The target was a DUF4878 domain-containing protein from Micromonosporaceae, possibly a single domain of it. Its site combined an acidic helical stretch, a largely hydrophobic strand surface, and loops carrying both nonpolar and acidic side chains. The binder was a 119-residue nanobody.

Target sequence: MGRVPARLTIVAGAAWWRLQLGRVAAPGAAIVLALVAADYSWRLHVERRNAIEAAEAKTVLVAYLERVRNEDFDGAYLLLCSDVLESYSEAQHEEFLRTQPPLASFQLGEPQRQSSLEGTFLVYRAQLTSPDGASQVNSLAVALHSDHDPLVCDAPDWRK

Starting nanobody sequence: QVQLQESGGGLVQAGGSLRLSCAASGFTVSSPEMGWYRQAPGKEREFVAWINRLGSINYADSVKGRFTISRDNAKNTVYLQMNSLKPEDTAVYYCARIFRLPTRDYYFWGQGTQVTVSS

This is the structural model for those sequences.
Amino acid sequence: MGRVPARLTIVAGAAWWRLQLGRVAAPGAAIVLALVAADYSWRLHVERRNAIEAAEAKTVLVAYLERVRNEDFDGAYLLLCSDVLESYSEAQHEEFLRTQPPLASFQLGEPQRQSSLEGTFLVYRAQLTSPDGASQVNSLAVALHSDHDPLVCDAPDWRK
Amino acid sequence: QVQLQESGGGLVQAGGSLRLSCAASGFTVSSPEMGWYRQAPGKEREFVAWINRLGSINYADSVKGRFTISRDNAKNTVYLQMNSLKPEDTAVYYCARIFRLPTRDYYFWGQGTQVTVSS
């Protein structure tokens, strides 16, 4: 007389043993999953930061080219980075732009990110079009900064 | 206001030495790349030497082993020590602040100092 729980005991023990093996193996698997999750989270953060920076840089470059198109050369000059400002006076910048045909339109390609000792830049291919439909392609650098808005570090040249 | 003032040029006999100085104001000479260029009459301005922010140095082949660029941050001054001078080194020497972009380079030039090497 008596129940025979031995099958339940053996099954419970085997299940406990497999749970303990899962726990022993789980520390290694948990470490791998944590590293994968950290890597994925970091990649998303970098991609988001890069997208925000690219949108900000494009906004400034578009503003610069719109001011040039509208012949607001004083306003365009204010969007230039300090190294251009120091090497290229406001009068020289305006004089240079006035030797060119009016800017009718422009189109920007996707930027390429480049870093050097001088800083981090987004380089745009810009198609610059005159009223007669003639166009020139420029490579235009936009400097990225951690503590202020991006600035244009080039003066475009679309002379035929 | 950024300014570069060269000094130390003059007349020297072949085989002699001169030290050029470039005193900077409006910026710290250790922050940008700094260089020396020269222009002989009727010729284009040519590279002589540069020193970058990290202290790496480069020379034109024609001056290697004879010229030395250096930087004194306390005096905010860049130097060009020129030894074993030759008549072909005769030129106006310009100090430059160099800003290298992926697209192009921008230069801020000093006034220049004349170096004349006689035989």

All structures and binding effects described here came from computation, not experiment. Residues were numbered sequentially along each chain, not by an antibody scheme.

In the starting model, binder CDR3 lay across target D83, V84, E86, F121 and D154, while CDR2 met target L117. Each step mutated the best design so far, termed the template.

Step 1 changed P to R at position 32 in CDR1 and R to K at position 53 in CDR2. P32 had no stable contact, and R53 hydrogen-bonded to the backbone of target L117. Placed in the template, the pair shifted predicted binding favorably and was carried forward. R32 formed a salt bridge with target D83, and K53 kept the backbone bond while packing against L117, although binder Y106 lost its hydrogen bond to target D154. Charge pairing and closer packing may both have contributed.

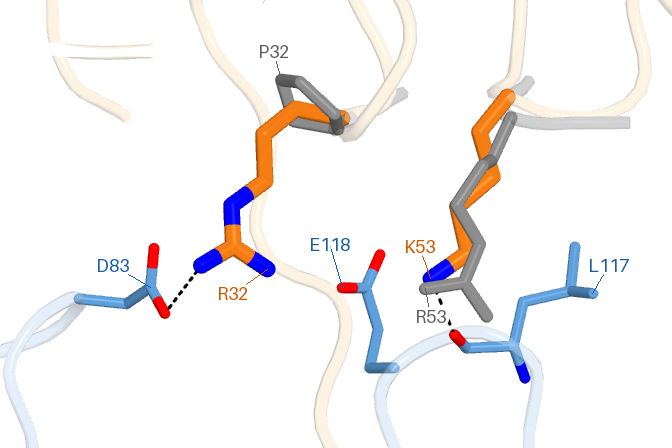
P to R at position 32 and R to K at position 53 near target D83, L117 and E118, with old side chains gray, new ones orange and target residues blue. Dashes in these pictures mark polar contacts in a single prediction; the text follows the consensus of the predictions, so the two can differ.

Step 2 changed K to F at position 53, where the lysine had bonded to and packed against target L117. The variant was predicted to be strongly affinity-lowering and was discarded. No reliable binding pose emerged. A rigid ring may have suited this spot, near acidic target E118, less than a flexible cation did.

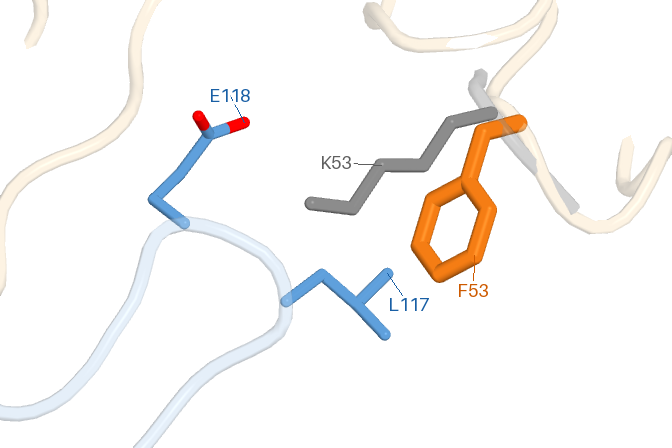
K to F at position 53 beside target L117 and E118.

Step 3 changed N to I at position 52 in CDR2 and R to F at position 100 in CDR3. N52 had rested against target L117, and R100 had grazed target S116 and E118. Binding was expected to decrease sharply relative to the template, which was retained. The complex could not be modelled confidently, so neither polar-to-hydrophobic exchange could be singled out.

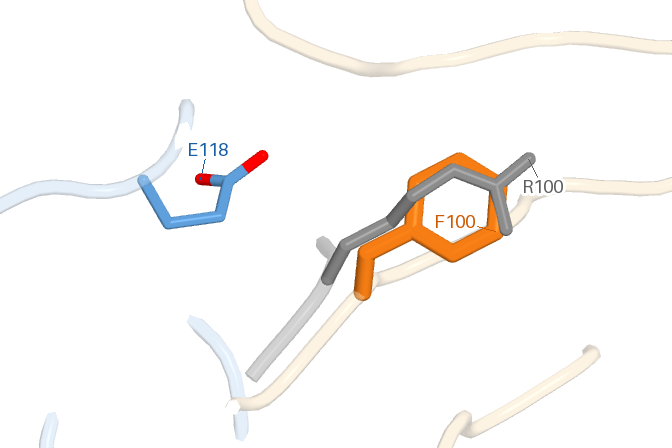
R to F at position 100 beside target E118.

Step 4 changed R to H at position 32, replacing the salt-bridge partner of target D83. The mutation was roughly neutral for predicted binding, and R32 stayed. H32 only brushed D83, but target E118 gained a salt bridge from binder K53 and a backbone hydrogen bond with binder R100, while binder Y106 met target Y88. These additions may have offset the lost bridge.

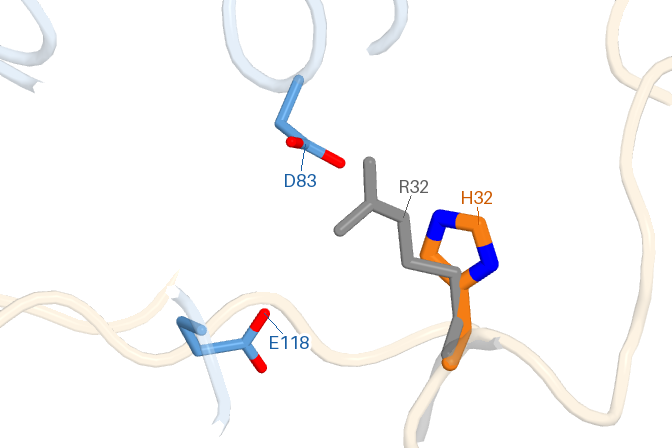
R to H at position 32 with target D83 and E118.

Step 5 changed N to V at position 52 and F to H at position 108 in CDR3. N52 had contacted target L117, and F108 had lightly touched target E86 and S87. Together, the mutations shifted predicted binding very unfavorably and were dropped. No dependable pose was obtained. The loss of N52, shared with step 3, suggested a role for this asparagine, although it was never mutated alone.

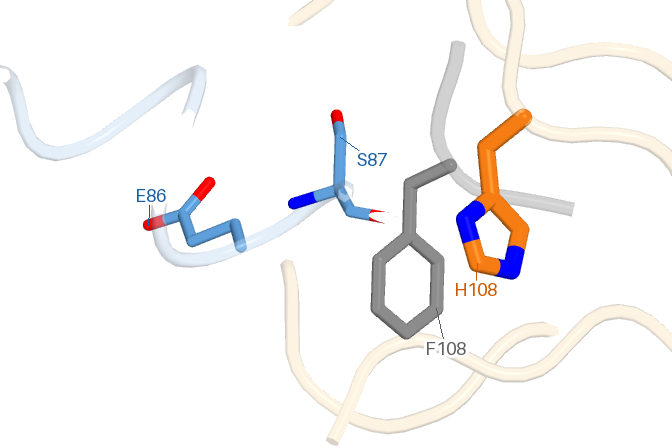
F to H at position 108 beside target E86 and S87.

Step 6 changed R to L at position 97 in CDR3, where the arginine had formed a salt bridge with target E86. The variant was computed to be strongly affinity-lowering, and R97 was kept. The nanobody could not be placed with confidence, plausibly because leucine offered no charge to complement the acidic helix.

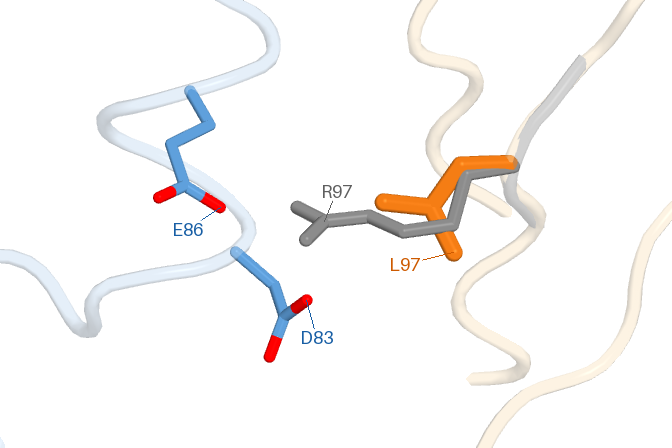
R to L at position 97, overlaid on the template pose, with target D83 and E86.

Step 7 changed S to D at position 31 in CDR1 and L to T at position 101 in CDR3. S31 had no persistent contact, whereas L101 had packed against target F121 and C153. Binding was expected to increase, and the variant became the template. D31 likewise had no persistent partner, and T101 retained only F121. The contacts did not explain the gain or assign it to either mutation.

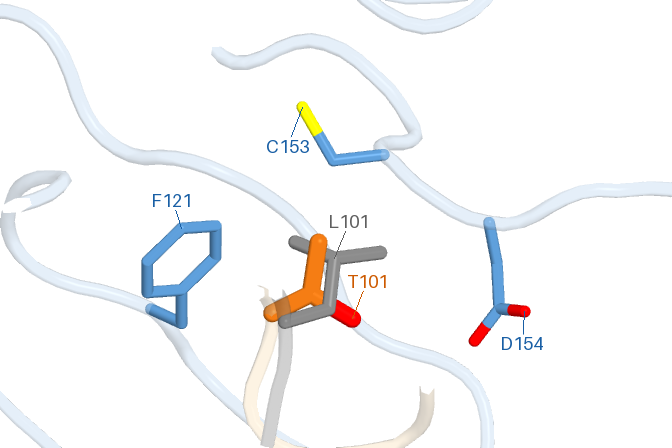
L to T at position 101 near target F121, C153 and D154.

Step 8 changed K to F at position 53 in the updated template, where K53 still packed against target L117 and bonded to its backbone. The mutation hurt predicted binding and was not kept. F53 preserved the packing but lost the hydrogen bond, suggesting that this position benefited from a donor, which lysine and arginine both supplied.

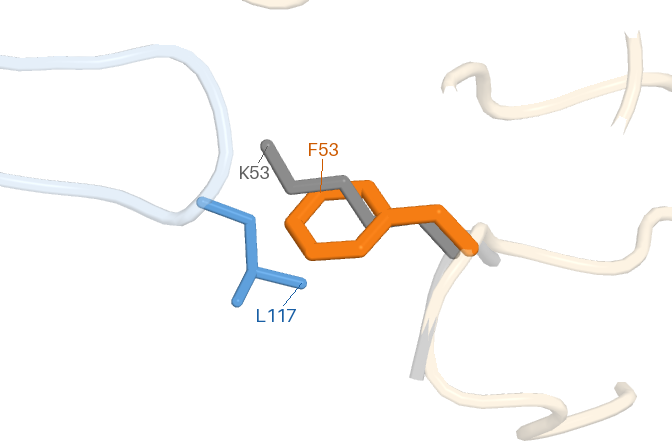
K to F at position 53 beside target L117.

Step 9 changed T to F at position 101 and Y to D at position 107, both in CDR3. T101 had touched target F121, and Y107 had made a backbone hydrogen bond with target S87. Introduced into the template, the pair caused a large unfavorable shift in predicted binding and was set aside. The pose was unresolved. Bulk at 101 or added negative charge near the acidic helix could have been responsible.

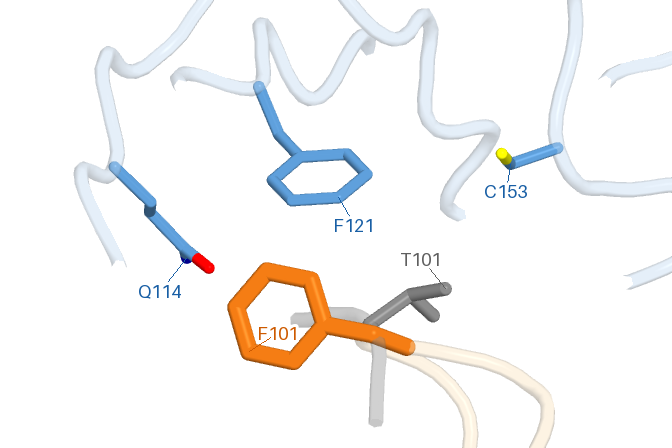
T to F at position 101 near target Q114, F121 and C153.

Step 10 changed T to W at position 101 alone, again replacing the threonine that lay against target F121. The variant was modelled as strongly affinity-lowering, and T101 remained. W101 reached target D83, V84 and C153, but binder R97 lost a salt bridge with D83, and binder F99 lost its packing with target E118 and F121. The large ring probably displaced its neighbors.

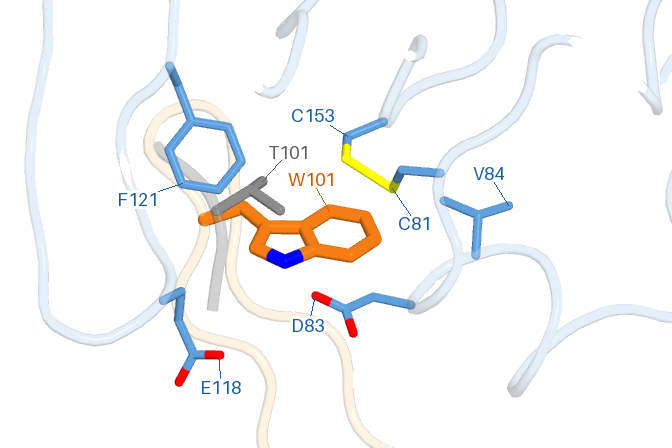
T to W at position 101 among target D83, V84, E118, F121 and C153.

Step 11 changed Y to V at position 106 in CDR3. Y106 had packed against target V84 and D154 and hydrogen-bonded to the A155 backbone. Binding was expected to increase, and the mutation was carried forward. V106 contacted target V84, Y88 and A155, while binder R104 gained a bond to the target S139 backbone and packing against W158. Salt bridges from binder R97 to target D83 and binder R104 to target D157 disappeared, as did the bond between binder Y107 and target S87. A compact hydrophobic residue apparently fitted well enough to outweigh these losses.

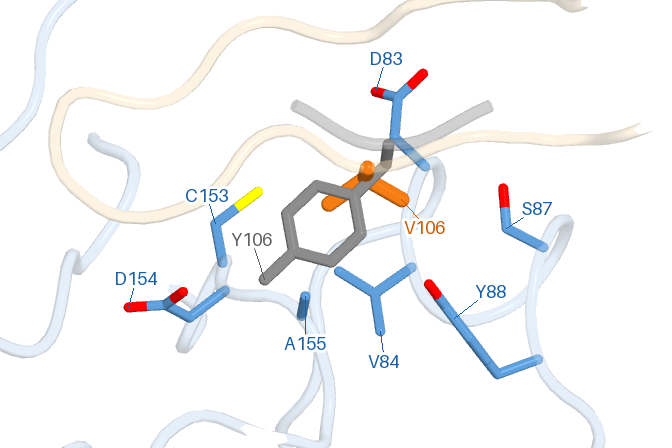
Y to V at position 106 among target V84, Y88, D154 and A155.

Step 12 changed R to Y at position 32 and V to Y at position 106. R32 had paired with target D83, and V106 had sat against target V84, Y88 and A155. The combination hurt predicted binding and was dropped. Y32 packed against and hydrogen-bonded to D83, while Y106 contacted V84 and target C153, bonding to the latter's backbone. Binder R104 lost target S139 and W158 and approached the like charge of target K160. Reversing step 11 probably explained part of the decline.

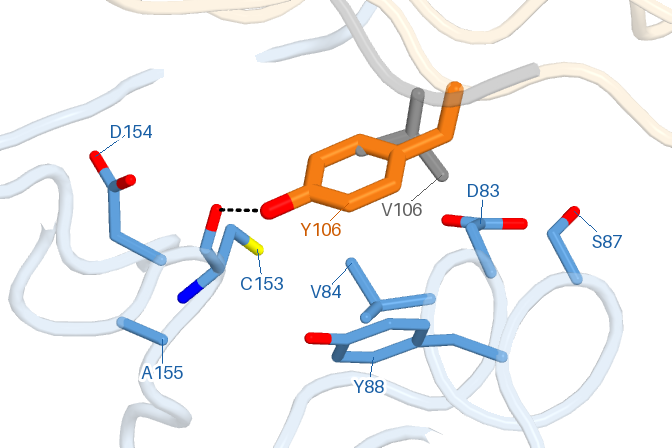
V to Y at position 106 among target V84, Y88, C153 and A155.

Step 13 changed R to H at position 104 and V to P at position 106. R104 had formed a salt bridge with target D154, bonded to the S139 backbone, and packed against D157 and W158. V106 had covered target V84, Y88 and A155. The pair shifted predicted binding very unfavorably, leaving the template unchanged. No trustworthy pose was found. Histidine may have lacked the necessary reach and charge, or proline may have distorted CDR3.

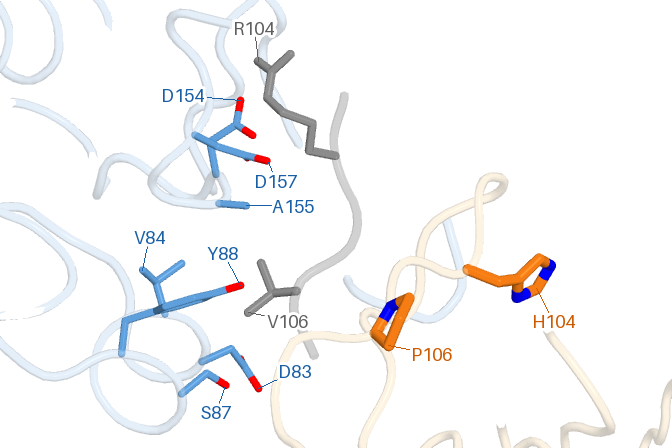
R to H at position 104 and V to P at position 106, overlaid on the template pose, with target V84, Y88, D154, A155 and D157.

Step 14 changed L to V at position 54 in CDR2 and Y to N at position 107. L54 had packed against target L117, and Y107 had only skimmed target S87 and Y88. The variant was predicted to be strongly affinity-lowering and was discarded. Its placement was uncertain. Together with step 9, this hinted that Y107 supported the loop's shape, although neither step isolated it.

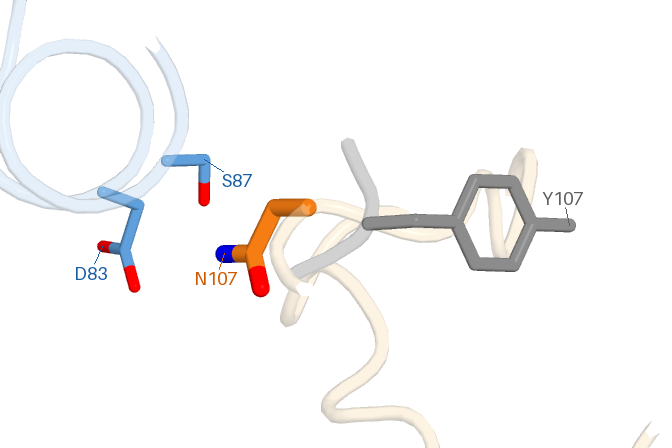
Y to N at position 107, overlaid on the template pose, with target D83 and S87.

Step 15 changed L to I at position 54 and F to Y at position 99 in CDR3. L54 had contacted target L117, and F99 had lain against target D83, E118, F121 and C153. The pair was about neutral for predicted binding and was not adopted. Both new residues kept these partners, suggesting tolerance of conservative exchanges. Elsewhere, gains and losses appeared to balance: binder R97 regained its bridge to target D83, for example, while binder V106 lost target Y88.

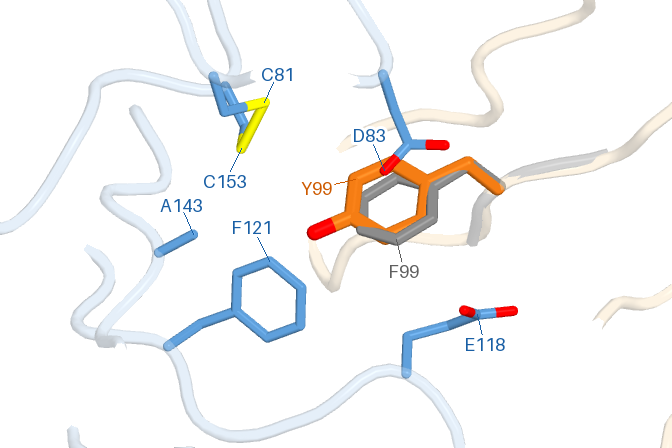
F to Y at position 99 among target D83, E118, F121 and C153.

The best design overall was that of step 11, which differed from the start by D31, R32, K53, T101 and V106. It ranked far above the start in predicted binding, with a confidently modelled interface.

Final nanobody sequence: QVQLQESGGGLVQAGGSLRLSCAASGFTVSDREMGWYRQAPGKEREFVAWINKLGSINYADSVKGRFTISRDNAKNTVYLQMNSLKPEDTAVYYCARIFRTPTRDVYFWGQGTQVTVSS

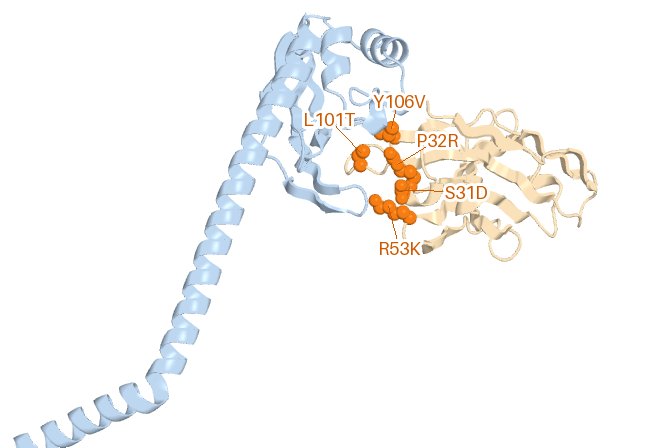
The final complex, with the target pale blue, the binder pale orange and side chains differing from the start shown as orange spheres.

Overall, the predictions favored a binder that met the target's acidic residues with cations: R97 at target E86, R104 at target D154, and R32 at target D83, although histidine was tolerated at 32. CDR3 carried most of the interface, with F or Y at 99 and P102 against target F121, T103 hydrogen-bonded to target D154, a small residue at 101, and compact, hydrophobic V106 against target V84, Y88 and A155. In CDR2, a flexible hydrogen-bond donor at 53 and L or I at 54 suited target L117. The predictions disfavored phenylalanine at 53, leucine at 97 and large aromatics at 101, and preferred valine to tyrosine at 106. Replacing binder N52, R100, R104, Y107 or F108, or placing proline at 106, also appeared risky, although that evidence came only from paired mutations.